# A nanobody against SepF, one question at a time

A valine on a strand of the cell division protein SepF offers a binder both a greasy side chain to lean on and a backbone to pair with. Our nanobody lays its CDR3 loop along that strand, while CDR1 reaches a helix and an acidic loop.

The SepF target: MVKQLIEKLKGIKGKIMQPKEGGSSEEFVELEPIPKKPAAKIYCEKYTLEEFEDVKYILNALRTGYVITIINIKPLAEKSRVELQRAINKIKKTTETLDGQVIAIDEDWVIAAPGFVEIRKGQKGSVE

The starting nanobody: QVQLVETGGGLVQTGGSLRLSCKASGRNFDLYSMGWFRQAPGKERDFVAKIGVIGDTTTYADSVKGRFTISRDNASNMVYLLMNNLKPEDTAVYYCAADSWLSTGSGSWEDYDYWGQGTQVTVSS

Modelled complex:
């Protein structure tokens, strides 16, 4: 017997549903795995730079083209300013290749975003 | 927070020179693009010069090209404006400013998030 999607939706989890008295167990049939094709979802992902090598995860996320990276730079900044500068330069170069933007937020955070994103300052009624 | 303090202003005769200094405090000063702006009485702040995060680029207003030089020393958290061949029209309060946009150059004062209190430069005839 084919479990119908409609019955599954009506059975919204837990509960007690209005199960028929027939005691039919809710058959859970895994439909064909659907490739994730979200309707243009944009992801924000938090990263922490503890070592220079952590940059690779940020760059991989940026290269997908759909991830905004929110980066805590404080641990690396406290360890080595030279390594922080190398990491930031690498993030900047990759982001610019993607036509994206990189902005510092206060002292400890950087946002890098791919090219479909435009980072803007909040406005107080400015023109242009 | 980045805090900026300008020094080096003063009175100078036409044709003279001054070097302005800007001391930045706070962490990660070397992540910010830096600029100098100036404001004459009754006028809006005008762009003077800017320098990229690691000193990789410099941009000057046309009125100061060839006379002014911006530089930075990230080891000491300093930004400098060397002003040569000064003219009376250079008289203004000069402001140091920090821009948090790491990937985009800007000459607009509206893009700068942190400002010093300014230092007066007066060029006498």

All structures and effects here are model predictions, and none has been tested at the bench. Positions are counted straight along each chain, with no antibody numbering scheme. Swaps are always in the binder, and each design is compared with the current lead, initially the starting nanobody.

## The strand and its surroundings

Does S to N at position 103 improve the predicted fit with the target? No, modelled binding is about unchanged. This CDR3 serine lies against the target's E96, Q101 and V102. Asparagine adds packing on the target's K92 and a hydrogen bond to its G100 backbone, but loses the backbone-to-backbone bond with V102. The trade seems even, and we keep serine.

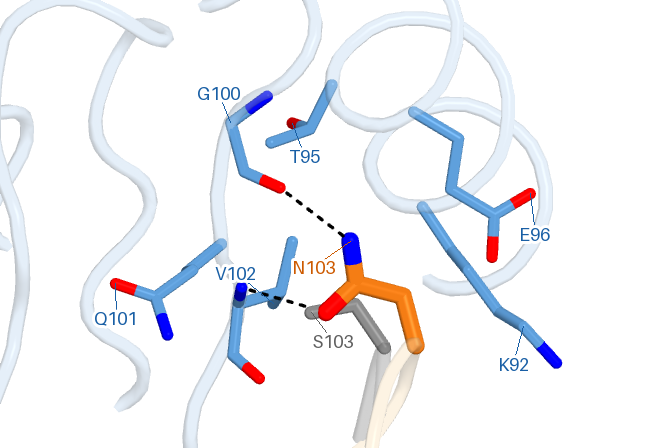
S to N at binder position 103, with the old side chain gray, the new one orange, and target residues including K92, E96, G100 and V102 blue. Throughout, dashed lines are the polar contacts of just the one model drawn; the text follows the consensus of the predictions, so the two can differ.

Up, down or flat: where does predicted binding go with R to M at position 27, N to I at 28 and L to M at 102? Roughly flat. In CDR1, M27 gives up arginine's salt bridges to the target's E107 and D108, while I28 trades a hydrogen bond for packing on its I73 and E107. In CDR3, M102 reaches the target's K92 but leaves I103 and A104. Gains may offset losses; none of these swaps is kept.

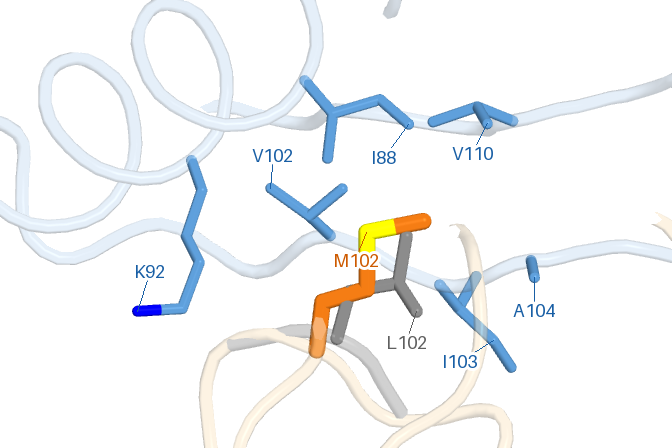
L to M at position 102, among the target's I88, K92, V102, A104 and V110.

Will the target be bound less tightly after I to W at position 54? No, about equally tightly, the model says. This CDR2 isoleucine only grazes Q85 and N89 on the target's helix. Tryptophan packs against them and hydrogen-bonds to N89, yet the extra contact brings no clear benefit, so isoleucine stays.

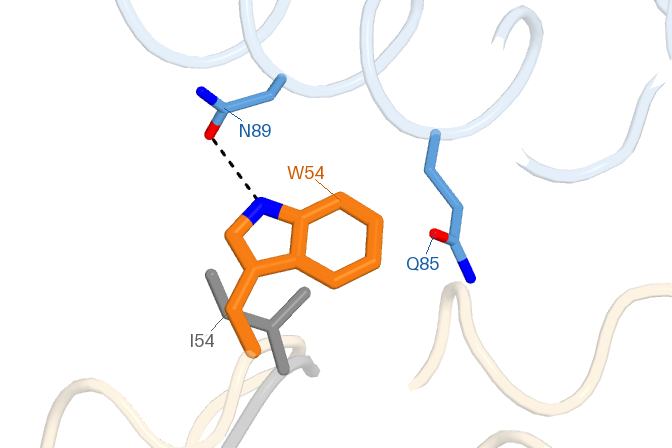
I to W at position 54, beside the target's Q85 and N89.

## Along CDR3

Can you tell me if D to V at position 113 compromises binding? Yes, predicted binding suffers. The aspartate forms a salt bridge with the target's K121, which uncharged valine cannot do. The model finds no reliable pose for this design, so the lost charge pair is a plausible cause, though we cannot inspect it.

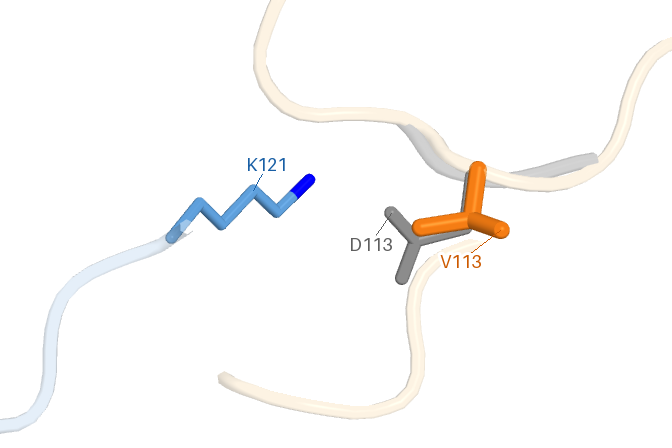
D to V at position 113, overlaid on the current lead's pose near the target's K121.

Would R to K at position 27 with S to F at 103 be a step backward? Yes, predicted binding worsens. Lysine retains the positive charge facing the target's E107 and D108, whereas phenylalanine puts a large ring where serine lay against the strand. Crowding is possible, but without a dependable pose we cannot separate the swaps.

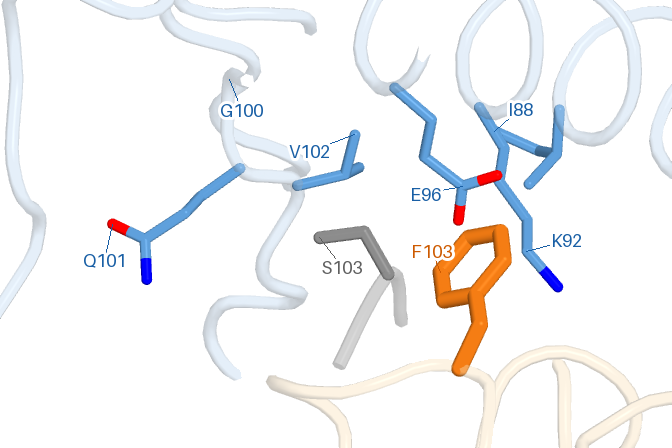
S to F at position 103, overlaid on the current lead's pose near the target's K92, E96 and V102.

Does R to K at position 27 improve the fit when paired with S to W at 103? No, computed binding is weaker, and again the placement is uncertain. Since asparagine was tolerated at binder position 103, we might suspect that aromatics are too bulky there. But both aromatic designs also carry K27, so that remains a guess.

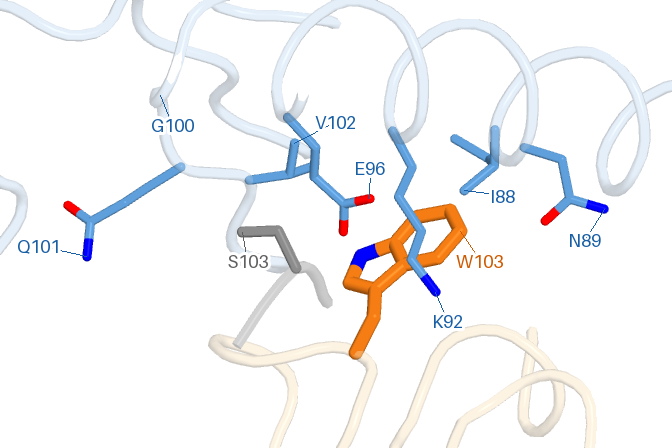
S to W at position 103, overlaid on the current lead's pose near the target's N89, K92, E96 and V102.

Is predicted binding up, down or flat after S to E at position 100? Down. The serine rests on the target's A104 and pairs with its backbone. Glutamate is longer and charged, and may not fit so close to the strand, although no trustworthy pose emerges to show this.

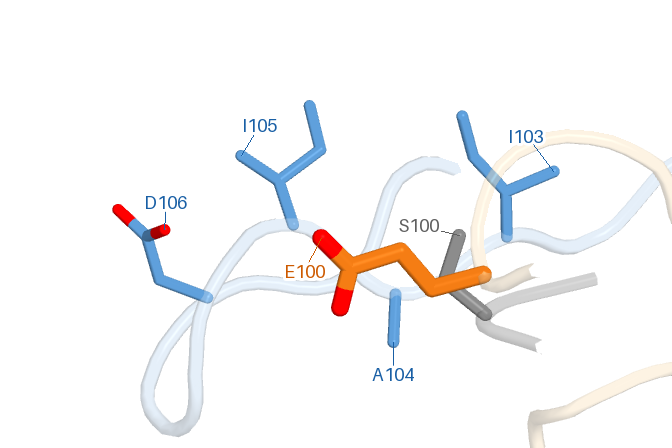
S to E at position 100, beside the target's I103, A104, I105 and D106.

Should we expect a looser hold after L to A at position 102? Yes, the predicted hold is looser. Leucine covers a hydrophobic patch made of the target's V102, I103, A104 and V110. The model cannot place the alanine design with confidence; a lone methyl group probably leaves too much of that patch unfilled.

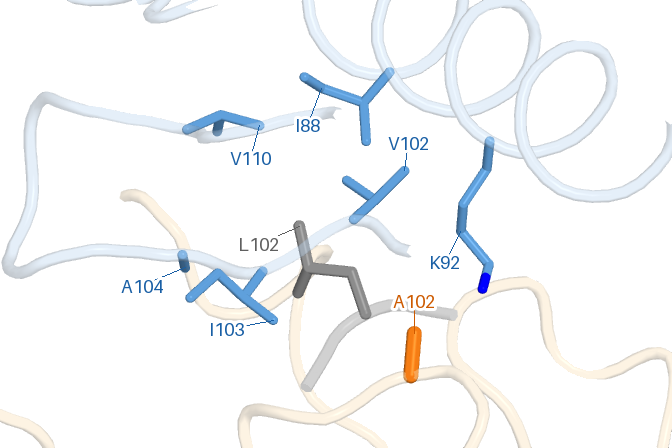
L to A at position 102, facing the target's V102, I103, A104 and V110.

Does W to N at position 101 compromise binding? It doesn't; it strengthens predicted binding, and this design becomes the current lead. Tryptophan lay across the target's Q101, I103, I119 and K121, whereas asparagine only brushes that surface. Elsewhere, the binder's D30 and L31 gain packing on the target's Q85 and A104, while its L102 and S103 lose some contacts. The contacts do not readily explain the gain, though a smaller residue may let the nanobody settle differently.

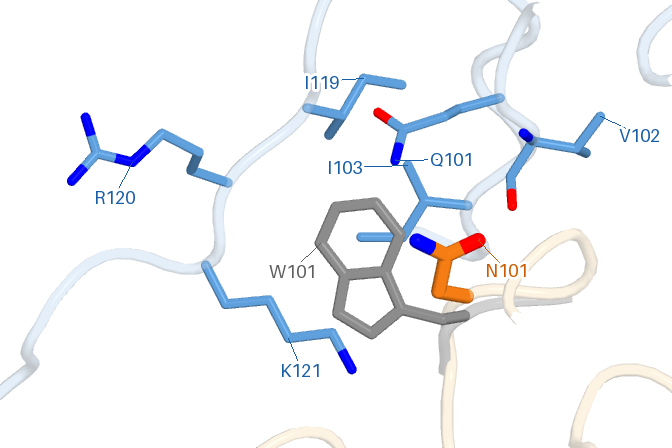
W to N at position 101, near the target's Q101, I103, I119 and K121.

## The helix face

Would G to E at position 55, L to M at 102 and Y to F at 112 set this binder back? No, they are a predicted step forward, and all pass into the current lead. In CDR2, glutamate forms a salt bridge with the target's K93, where glycine had no lasting contact. Flexible M102 keeps the backbone pairing and the packing on the target's V102 and A104, leaves I103, and extends to I88, K92 and V110. Binder position 112 makes no stable contact before or after. The charge pair and broader packing are both attractive explanations, but neither is isolated.

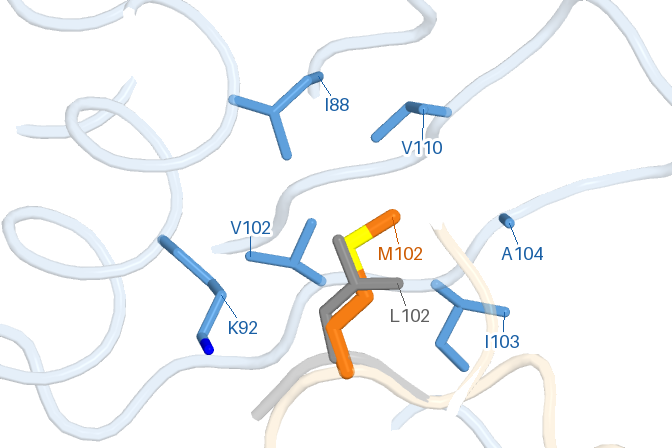
L to M at position 102, among the target's I88, K92, V102, I103, A104 and V110.

Do D to E at position 30 and V to A at 53 improve complementarity? Yes, predicted binding improves, and the current lead takes both. The longer acid in CDR1 keeps the salt bridge to the target's R81 and packs on Q85 instead of hydrogen-bonding to it. A53 in CDR2 preserves a backbone hydrogen bond to the target's K92. Meanwhile the binder's E55 gains a salt bridge to K92, and its framework N74 bonds to R81. The pair may seat the nanobody better on the helix, though we cannot divide the credit.

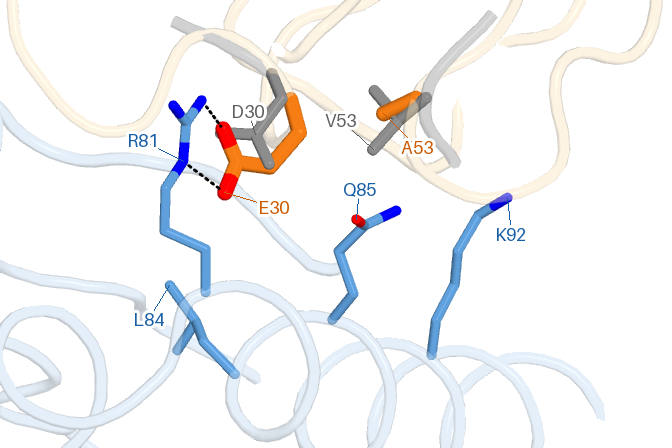
D to E at position 30 and V to A at 53, with the target's R81, L84, Q85 and K92.

## Across the strand, acidic loop and helix

Up, down or flat for N to E at position 101? Down, by the model's estimate. Asparagine by now packs on the target's I103. Glutamate keeps that contact and adds packing and a hydrogen bond to the target's Q101, which the binder's S103 stops packing against. Perhaps a charge beside hydrophobic I103 costs more than the new bond repays.

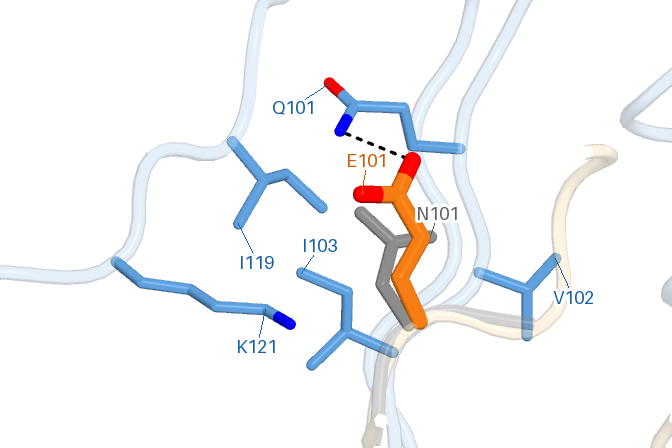
N to E at position 101, near the target's Q101, I103 and K121.

Will the target be held less tightly after R to G at position 27? No, predicted binding is about the same, and the current lead stands. Glycine abandons the salt bridges to the target's E107 and D108 and scarcely reaches E107. Arginine also sat near the target's like-charged K74, so relief from repulsion may offset the loss. This fits the earlier tolerance of the design containing M27.

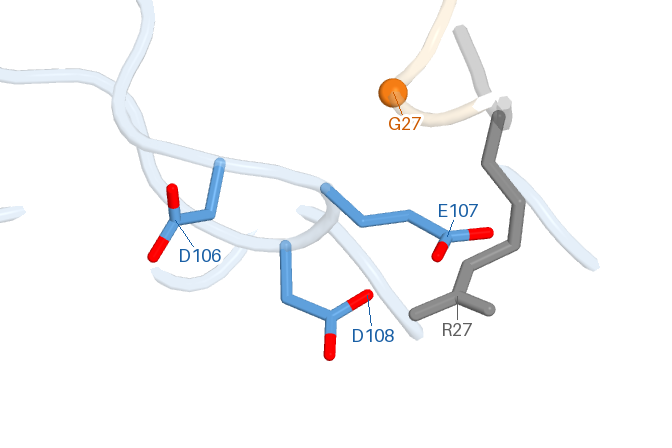
R to G at position 27, by the target's D106, E107 and D108.

Can you tell me whether S to F at position 100 compromises binding? Yes, and the predicted loss is large. The backbone bond to the target's A104 survives, but the ring packs on its I103 and K121 instead of A104. The binder's E55 and M102 also lose their contacts with the target's K92. Taken with the glutamate result, this suggests that a large side chain here disturbs the seating of the interface.

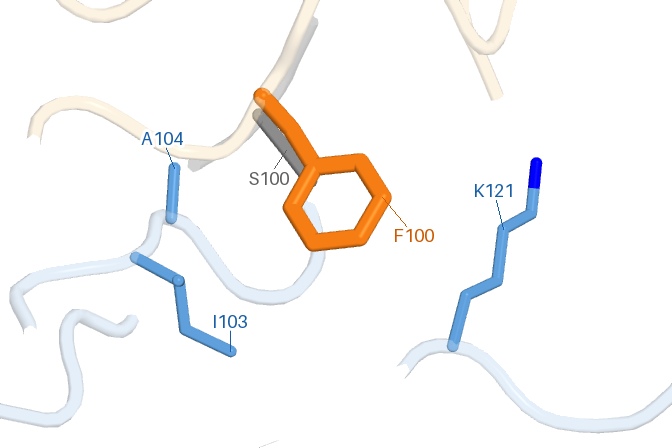
S to F at position 100, with the target's I103, A104 and K121.

Would E to R at position 55, T to I at 57 and S to N at 103 be a step backward? Yes, a long one in the prediction, with no credible pose. Arginine brings positive charge where glutamate paired with the target's K92 and K93. The binder's T57 had no persistent contact, and N103 was tolerated in the starting design. Charge reversal is therefore the likeliest cause, though it is not tested alone.

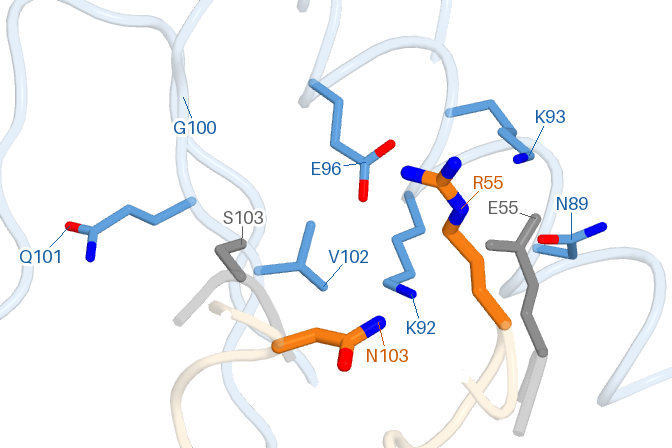
E to R at position 55 and S to N at 103, overlaid on the current lead's pose near the target's K92, K93 and V102.

Do I to S at position 54, S to F at 100 and N to Q at 101 improve the fit? No, predicted binding is far worse, and the model settles on no convincing pose. Serine shrinks a side chain that packed on the target's Q85, I88 and N89, while glutamine lengthens the one against its I103. Since F100 alone was already very costly, we learn little about the other swaps.

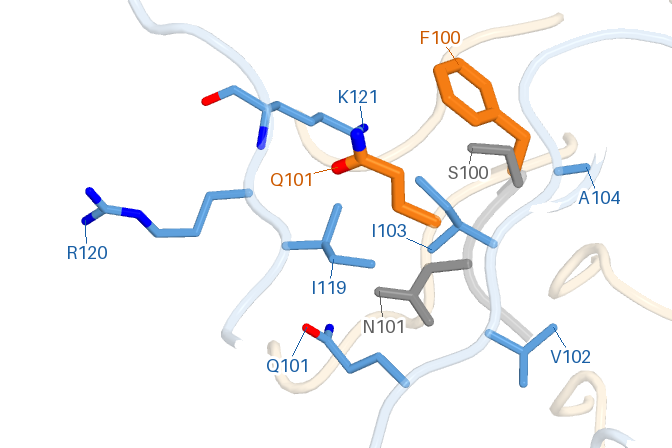
S to F at position 100 and N to Q at 101, near the target's Q101, I103, A104 and K121.

## What SepF asks of a binder

The best design carries E30, A53, E55, N101, M102 and F112. Its predicted binding is far better than the starting nanobody's, with moderate confidence in the modelled interface.

Its sequence: QVQLVETGGGLVQTGGSLRLSCKASGRNFELYSMGWFRQAPGKERDFVAKIGAIEDTTTYADSVKGRFTISRDNASNMVYLLMNNLKPEDTAVYYCAADSNMSTGSGSWEDFDYWGQGTQVTVSS

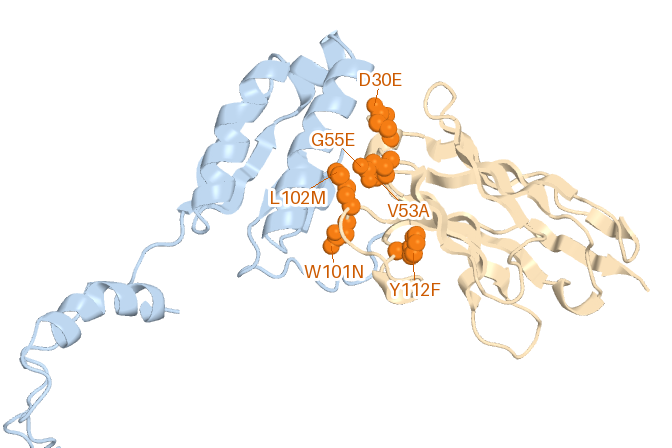
The final complex, with the target pale blue, the binder pale orange, and side chains that differ from the start as orange spheres.

The predictions favor a CDR3 that pairs with the backbone of the target's V102 and A104. They favor small serine at binder position 100, neutral asparagine over tryptophan or glutamate at 101, and a substantial hydrophobic side chain, leucine or methionine, at 102. Serine or asparagine suits 103.

Around this core, they favor acids facing the target's basic residues: binder E30 against R81, E55 against K92 and K93, and D113 against K121, although only the last was changed on its own. The binder's R27 appears dispensable despite its salt bridges, and extra bulk at 54 brought no clear gain.

The predictions argue against large residues at binder position 100, alanine at 102 and loss of the acid at 113. Less certainly, because these swaps came with others, they also discourage aromatics at 103 and positive charge at 55.